The target is a bacterial HTH merR-type domain-containing protein.

Target sequence: MDQNNKKRLKLEDLPDLLTVREVSELLRVSPLTIKRWGKRGKLPAIRINSRGDRRYKKEAVLWLLGMQSKEE

Starting antibody Fv: VH: QVQLVQSGAEVKKPGASVKVSCKGSGYTFKKSTIHWVRQAPGQRLEWIGEIFLGDGLTKYNQKFKGRVTLTVDISASTAYMELSSLRSEDTAVYYCARRYKGLGFGMSIWGQGTLVTVSS VL: DVVMTQSPLSLPVTPGEPASISCRSSQSVVLYGGLTNLNWYLQKPGQSPQLLIYGVSNRFSGVPDRFSGSGSGTDFTLKISRVEAEDVGVYYCMQHGLFSTTFGQGTKVEIK

Modelled complex:
């Protein structure tokens, strides 16, 4: 159980929408910083419930990293 | 063949605005990133900003904050750079450039450049 | 912002001899997982820039193997093992960060 939580995320295994935790692990940036980027419009968040839980488009995260999706 | 073709040279007066176009061909235009870079006569390359064509996200060089706007028209396969409140020091050749697909990071495809001259 | 500093700014060379260009960043340009978006461009006289090296050391398609890139952290080097006449122009390093992209000042390479 704990070993599965410690596995490094691979880009090809990630869904099209990422949690703050997934973005944090991928970018090695604190969740607080990621939320601040969302508030400043640098990485927009999608709110998915009444509690305001956030999701981030994988393609936008890849763009931040200077990457492109595999789609041409 | 992938190409970027820019609009023609422009002459503007100080205080005006200019909008340079960058039309892509030979590939799917969306899900790409277009950079804008300028070069004043005899000077280094200077990054202006970039736009992610997938959803219009932008990054700007802080030097140009408030004066530059990057946009895209996906249906026309065209990216635009608008620079307002022009000054004589904005005289430069303005380039658009695109990164090659995949996990590469270089700007491998460049437009031919658009000379913008700002004079009284 | 990350400042990129190139050395030398002017590099006269003799054809057939090696050349080396240094690029130093004001802070680390290494991103997560060791990803380093450090690129080299050549701008020949009267032309748009062209990509030579991406990701520190990867030659772009069609770039001769006399060009090589190396470095890590804040210090990067472009080497030309045997300079040819067509190699004249201005060489720029460039870093691509999360929120900004910056070029070095350029190194003018010319045949002496």
């Amino acid at each position: 159980m704990d070993q599965n939580n410690k596995k490094r995320l691979k880009l090809e295994d990630l869904p099209d929408l990422l949690t703050v935790r997934e973005v944090s692990e991928l970018l090695r940036v604190s969740p607080l910083t990621i939320k601040r980027w969302g508030k400043r419009g640098k990485l927009p968040a999608i709110r998915i419930n009444s509690r305001g839980d956030r999701r981030y488009k994988k393609e936008a995260v890849l763009w931040l990293l200077g990457m492109q999706s595999k789609e041409e | 063949q992938v190409q970027l073709v820019q609009s023609g040279a422009e002459v503007k007066k100080p205080g005006a605005s200019v909008k340079v176009s960058c039309k892509g061909s030979g590939y799917t235009f969306k899900k790409s990133t277009i950079h804008w870079v300028r070069q004043a006569p005899g000077q280094r390359l200077e990054w202006i900003g970039e736009i992610f064509l997938g959803d219009g996200l932008t990054k700007y060089n802080q030097k140009f904050k408030g004066r530059v706007t990057l946009t895209v028209d996906i249906s026309a396969s065209t990216a635009y750079m608008e620079l307002s409140s022009l000054r004589s020091e904005d005289t430069a050749v303005y380039y658009c450039a695109r990164r090659y697909k995949g996990l590469g990071f270089g700007m491998s495809i460049w437009g031919q450049g658009t000379l913008v001259t700002v004079s009284s | 912002d990350v400042v990129m500093t190139q050395s030398p700014l002017s590099l006269p060379v003799t054809p057939g001899e090696p050349a080396s260009i240094s690029c130093r960043s004001s802070q680390s340009v290494v991103l997560y997982g060791g990803l380093t978006n450090l690129n080299w461009y050549l701008q020949k006289p009267g032309q748009s820039p062209q990509l030579l090296i991406y990701g520190v050391s990867n030659r772009f398609s069609g770039v001769p193997d006399r060009f090589s890139g190396s470095g890590s952290g804040t210090d990067f080097t472009l080497k030309i093992s045997r300079v040819e006449a067509e190699d004249v122009g201005v060489y720029y390093c460039m870093q691509h960060g999360l929120f900004s992209t910056t070029f070095g000042q350029g190194t003018k390479v010319e045949i002496k």

All structures, and all calls on whether a replacement strengthens, weakens or preserves binding, are computed rather than measured.

## Trial 1: L:Tyr32

The first replacement is L:tyrosine 32 to glutamate (H: and L: mark the binder's heavy and light chains, target residues have no prefix, and each chain is numbered sequentially). With it, the binder is predicted to hold the target more loosely. This CDR-L1 position trades an aromatic ring for a negative charge, but neither version is placed reliably on the target, so contacts cannot explain the result. The starting design remains the current lead.

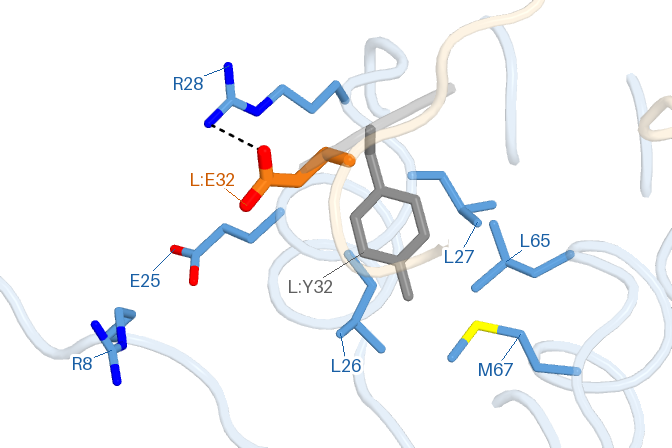
L:tyrosine 32 to glutamate, with the old side chain in gray, the new one in orange, and target residues including Arg8, Glu25 and Leu26 in blue. Only one of the repeated predictions is pictured each time, with dashes for its possible hydrogen bonds; only those that persist from model to model count as bonds in the text.

## Trial 2: H:Phe52 and L:Phe99

This trial combines H:phenylalanine 52 to valine with L:phenylalanine 99 to serine. Under this variant, interaction with the target is expected to be disfavoured. CDR-H2 and CDR-L3 each lose a ring, which may remove useful hydrophobic surface. There is still no trustworthy model of the complex, and neither replacement can be blamed alone. Both are dropped.

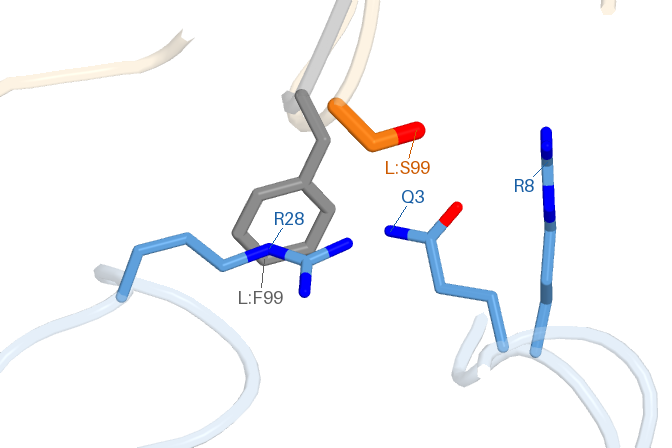
L:phenylalanine 99 to serine near Gln3, Arg8 and Arg28, with the old binder laid onto the new pose.

## Trial 3: L:Gly97

With L:glycine 97 to arginine, the binder is predicted to bind more readily. The complex now has a credible pose, yet this CDR-L3 arginine makes no consistent contact with the target. The benefit may be indirect, since replacing a flexible glycine narrows the shapes a loop can take. This variant becomes the current lead.

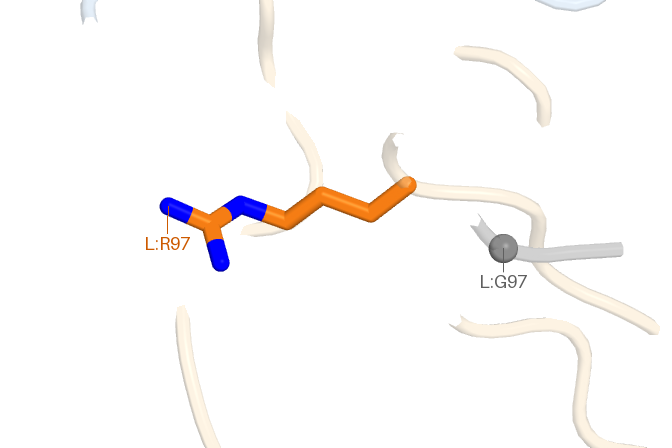
L:glycine 97 to arginine, with no target residue near enough to draw.

## Trial 4: L:Leu98

Changing L:leucine 98 to isoleucine loosens the computed binding. The leucine, in CDR-L3, rests against Leu27 and Leu64, both in target helices. Isoleucine keeps those partners and adds Trp37, so an extra contact is not necessarily a gain. Branching next to the backbone may fit this spot less comfortably. Leucine stays.

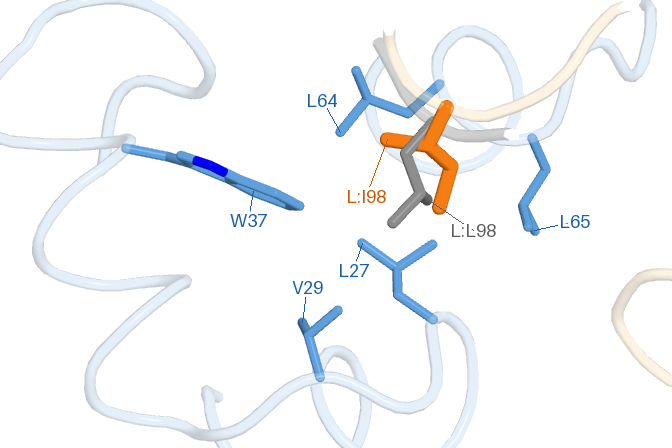
L:leucine 98 to isoleucine among Leu27, Trp37 and Leu64.

## Trial 5: H:Thr58

Under H:threonine 58 to valine, the modelled interaction is essentially unaffected. These similarly shaped side chains both only graze Trp63 from CDR-H2, suggesting that the hydroxyl contributes little. Elsewhere L:Tyr32 picks up packing against Arg28, without a clear benefit. The current lead keeps threonine.

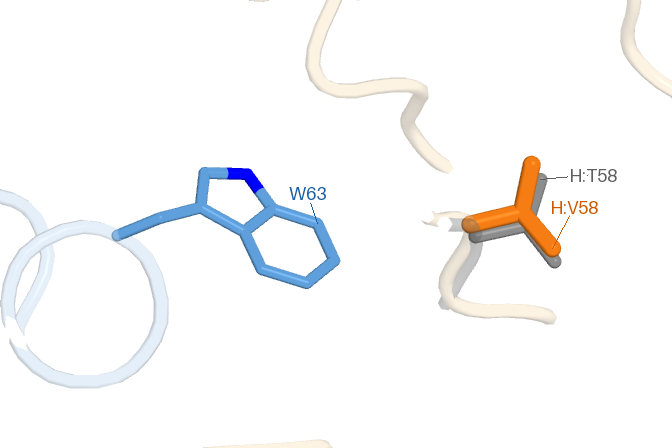
H:threonine 58 to valine beside Trp63.

## Trial 6: H:Glu50

Next is H:glutamate 50 to aspartate, and the binder is now expected to bind more readily. The CDR-H2 glutamate hydrogen-bonds to Trp63 and packs against it, whereas aspartate hardly reaches it in this model. Those contacts do not explain the gain. Possibly the shorter side chain keeps the charge while leaving more room for the bulky indole. Aspartate is carried forward.

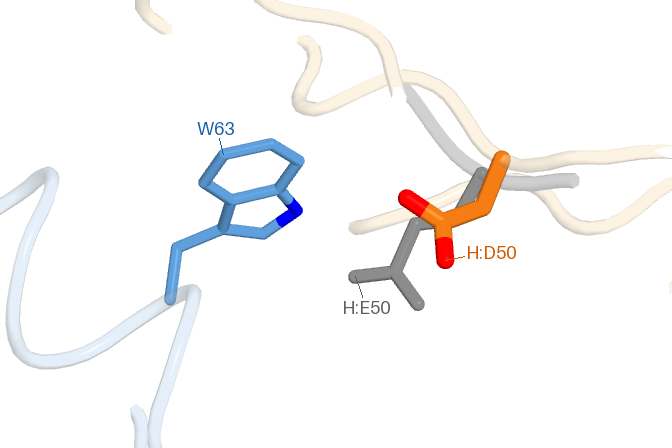
H:glutamate 50 to aspartate beside Trp63.

## Trial 7: L:Leu98

Once L:leucine 98 to valine is introduced, predicted binding is looser. Valine keeps Leu64 and meets Trp37, but gives up Leu27. Like isoleucine, it branches at the beta carbon. Since isoleucine retains Leu27 and also fares worse, leucine's shape probably matters as well as its reach. The current lead is unchanged.

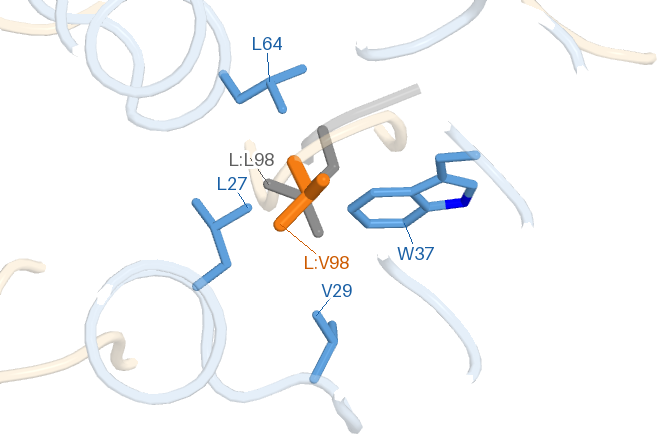
L:leucine 98 to valine with Leu27, Val29, Trp37 and Leu64.

## Trial 8: H:Phe52

With H:phenylalanine 52 to leucine, the computed interaction is strongly favoured. Phenylalanine lies against Glu59 and Trp63, while leucine keeps only the Trp63 packing. Hydrogen bonds also appear in other loops: H:Ser32 to Gln68, H:Arg99 to the backbone of Gly66, and L:Tyr32 to Glu25.

A plausible reading is that the ring holds CDR-H2 off this helix, and a smaller hydrophobic side chain lets the whole Fv settle. The valine of trial 2 is no clean comparison, because it comes with a second replacement. The leucine variant becomes the current lead.

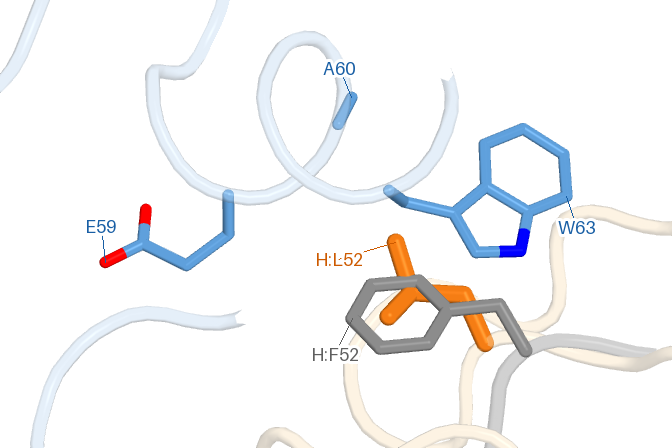
H:phenylalanine 52 to leucine facing Glu59, Ala60 and Trp63.

## Trial 9: L:Gly33 and L:Leu98

Here L:glycine 33 to glutamate accompanies L:leucine 98 to tyrosine, and the binder is predicted to bind less readily. The CDR-L1 glycine only brushes Arg8 and Arg28, whereas glutamate forms a salt bridge with Arg8. Tyrosine keeps the Leu27 packing and the backbone hydrogen bond with Leu64, and adds a hydrogen bond to the Leu27 backbone, but packs against Val29 in place of Leu64. L:Tyr32 also loses its bond to Glu25.

The new polar contacts apparently do not repay these losses, though the effects of the two replacements cannot be separated. Neither is kept.

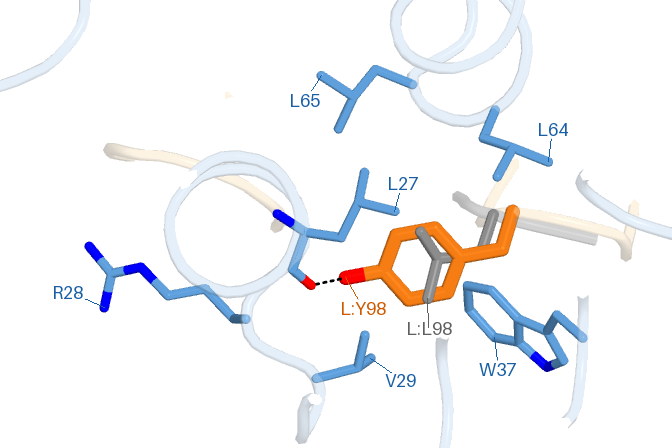
L:leucine 98 to tyrosine near Leu27, Val29 and Leu64.

## Trial 10: L:Leu31

After L:leucine 31 to methionine, the binder is expected to hold the target about as before. Either side chain packs against Leu65 from CDR-L1, so this contact seems to tolerate a different hydrophobic shape of similar size. Leucine is retained.

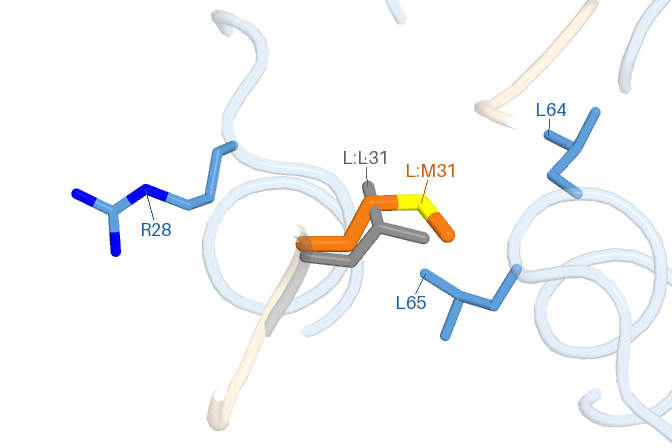
L:leucine 31 to methionine with Arg28, Leu64 and Leu65.

## Trial 11: L:Tyr32

Under L:tyrosine 32 to leucine, the modelled interaction is disfavoured. Tyrosine spreads across Arg8, Leu9, Leu11, Glu25 and Leu26, and hydrogen-bonds to Glu25 and the Leu9 backbone. Leucine offers only packing against Leu26 and Arg28. Together with the glutamate of trial 1, this suggests that the site needs a broad ring with a polar tip, which neither substitute supplies. Tyrosine stays.

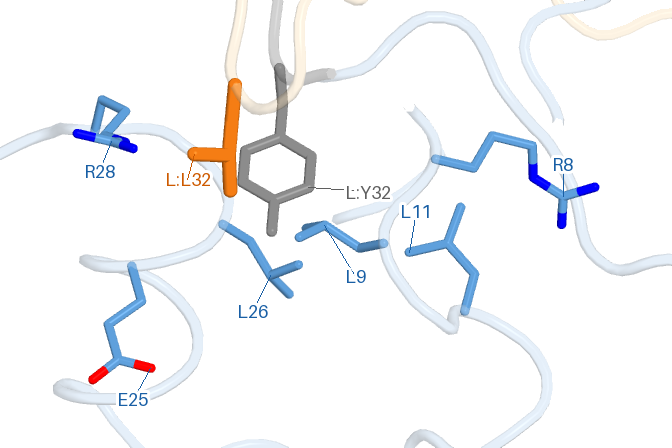
L:tyrosine 32 to leucine among Leu9, Leu11, Glu25, Leu26 and Arg28.

## Trial 12: H:Phe105

With H:phenylalanine 105 to tyrosine, the binder is predicted to bind about as readily as before. The CDR-H3 phenylalanine skims Gly66 and Met67, and tyrosine skims only Gly66. The added hydroxyl finds no target partner, and the replacement is not kept.

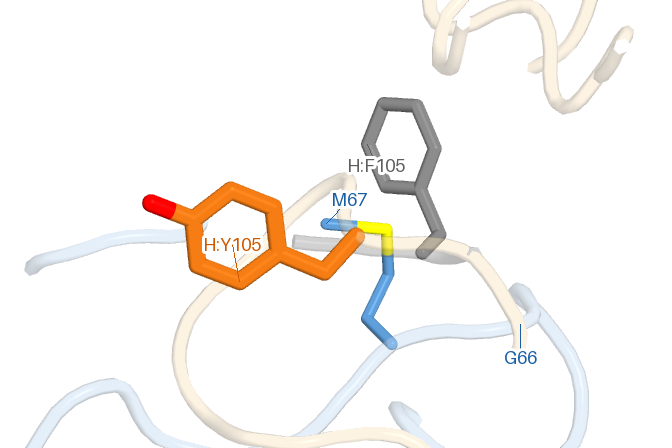
H:phenylalanine 105 to tyrosine beside Gly66 and Met67.

## Trial 13: H:Leu57

Changing H:leucine 57 to valine makes the computed binding much looser. Both residues pack against Pro44 and Trp63 from CDR-H2, so the local partners do not explain so large a drop. Farther away, H:Arg99 loses its hydrogen bond to the Gly66 backbone and L:Tyr32 loses its bond to Glu25. The Fv may have to shift to keep the shorter valine in contact. The current lead keeps leucine.

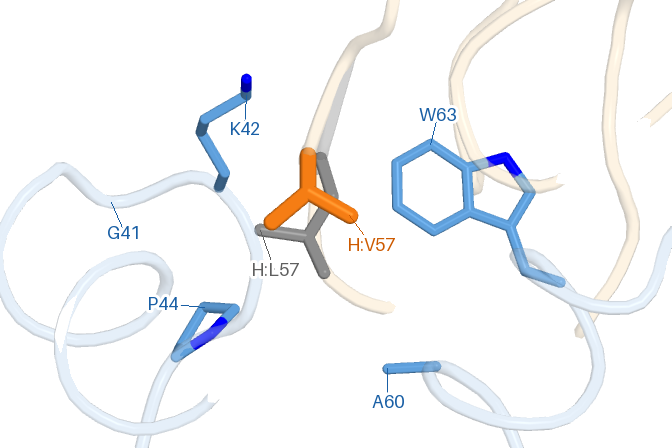
H:leucine 57 to valine near Pro44, Ala60 and Trp63.

## Trial 14: H:Lys31

Under H:lysine 31 to glutamate, the interaction is expected to be largely unaffected. The CDR-H1 lysine makes only glancing contact with Glu59, Gln68, Ser69 and Glu71. Glutamate packs against Glu72 and hydrogen-bonds to Gln68 through its own backbone, while H:Ser32 loses its bond to Gln68. The exchange may roughly cancel out. Lysine remains.

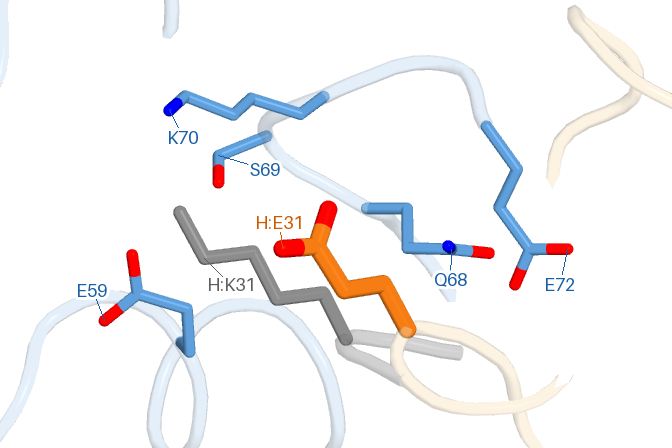
H:lysine 31 to glutamate with Glu59, Gln68, Ser69 and Glu72.

## Trial 15: H:Leu52

Next comes H:leucine 52 to tryptophan, and the binder is now predicted to bind less readily. Tryptophan extends the packing from Trp63 to Glu59 and Ala60, but the hydrogen bonds that H:Ser32, H:Arg99 and L:Tyr32 gain in trial 8 all disappear. This supports the idea that an aromatic ring here interferes with the seating of the other loops. Leucine stays.

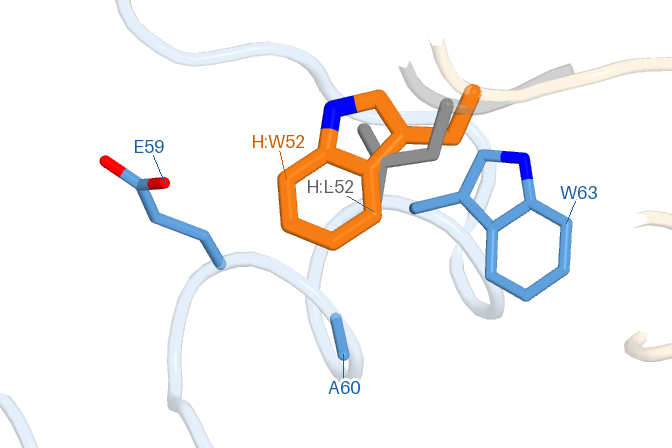
H:leucine 52 to tryptophan facing Glu59, Ala60 and Trp63.

## Trial 16: H:Lys31

Once H:lysine 31 to serine is made, modelled binding is much as before. Lysine's light contacts shrink to a faint touch on Gln68. Positive, negative and small neutral side chains all perform similarly, so this position appears to contribute little in the current lead, which keeps lysine.

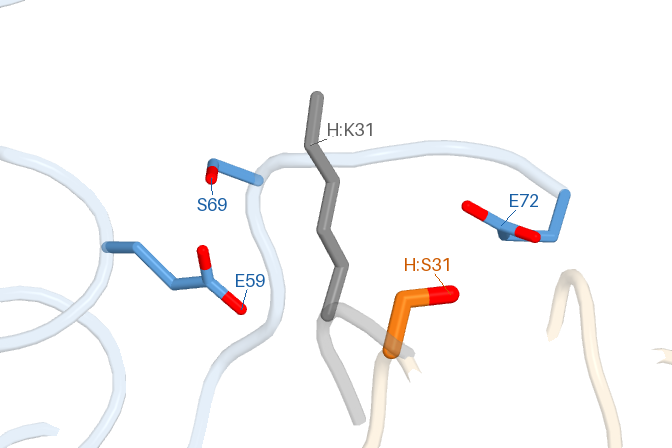
H:lysine 31 to serine near Glu59, Ser69 and Glu72.

## Trial 17: H:Leu103 and H:Phe105

This trial pairs H:leucine 103 to glycine with H:phenylalanine 105 to glycine, and the predicted interaction is favoured. In CDR-H3, H:Gly103 gives up leucine's packing against Met67 and only grazes Gly66. H:Gly105 replaces the ring's marginal contacts with a backbone-to-backbone hydrogen bond to Gly66.

Nearby contacts rearrange too. H:Thr28 packs against Glu71, and H:Lys31 hydrogen-bonds to Ser69 and the Lys70 backbone, while the bonds from H:Ser32 to Gln68 and from H:Arg99 to Gly66 are lost. Removing bulk may let the main chain approach the target's C-terminal tail, though neither glycine can be credited alone. Both are carried forward.

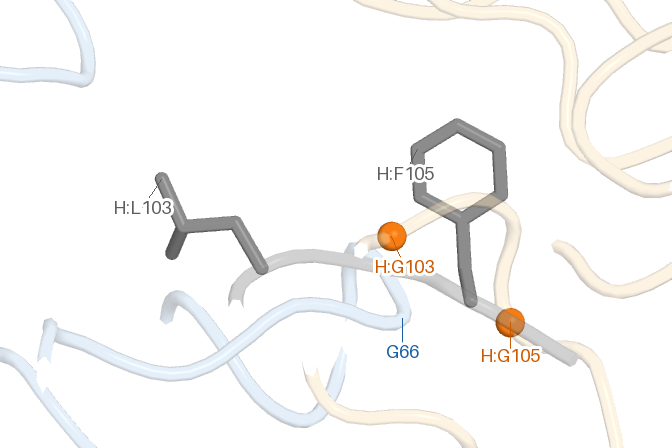
H:leucine 103 to glycine and H:phenylalanine 105 to glycine near Gly66, with the old binder laid onto the new pose.

## What the predictions favour

The trial 17 variant is the best of the series and is predicted to bind far better than the start. It carries H:Asp50, H:Leu52, H:Gly103, H:Gly105 and L:Arg97.

Final sequence: VH: QVQLVQSGAEVKKPGASVKVSCKGSGYTFKKSTIHWVRQAPGQRLEWIGDILLGDGLTKYNQKFKGRVTLTVDISASTAYMELSSLRSEDTAVYYCARRYKGGGGGMSIWGQGTLVTVSS VL: DVVMTQSPLSLPVTPGEPASISCRSSQSVVLYGGLTNLNWYLQKPGQSPQLLIYGVSNRFSGVPDRFSGSGSGTDFTLKISRVEAEDVGVYYCMQHRLFSTTFGQGTKVEIK

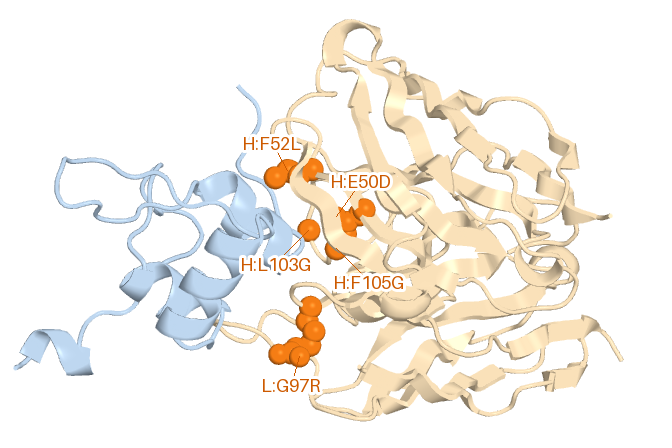
The whole final complex, with the target in pale blue, the binder in pale orange, and side chains that differ from the start as orange spheres.

The modelled interface centres on the helical stretch from Trp63 to Leu65. H:Thr33, H:Leu52, H:Leu57 and H:Lys59 surround Trp63, and in the final complex H:Asp50 hydrogen-bonds to it. The predictions favour leucine at H:52 and H:57 and the shorter acid at H:50. H:Asp55 adds a salt bridge to Lys57, although no trial tests it.

On the light chain, they favour L:Leu98 against Leu27 and Leu64, and L:Tyr32 for its combined packing and hydrogen bonding around Leu9 and Glu25. Leucine or methionine serves at L:31 against Leu65, and L:Phe99 covers Trp37, Lys42 and Leu64. Arginine is preferred to glycine at L:97, probably for indirect reasons.

Along the target's tail, the predictions favour a trimmed CDR-H3 whose backbone can pair with Gly66, with H:Arg99 engaging Met67 and Gln68. They argue against aromatic bulk at H:52, valine at H:57, beta-branched residues at L:98, and trading L:Tyr32 for leucine or glutamate. They also caution against accepting a new local contact when it comes at the cost of hydrogen bonds elsewhere in the interface.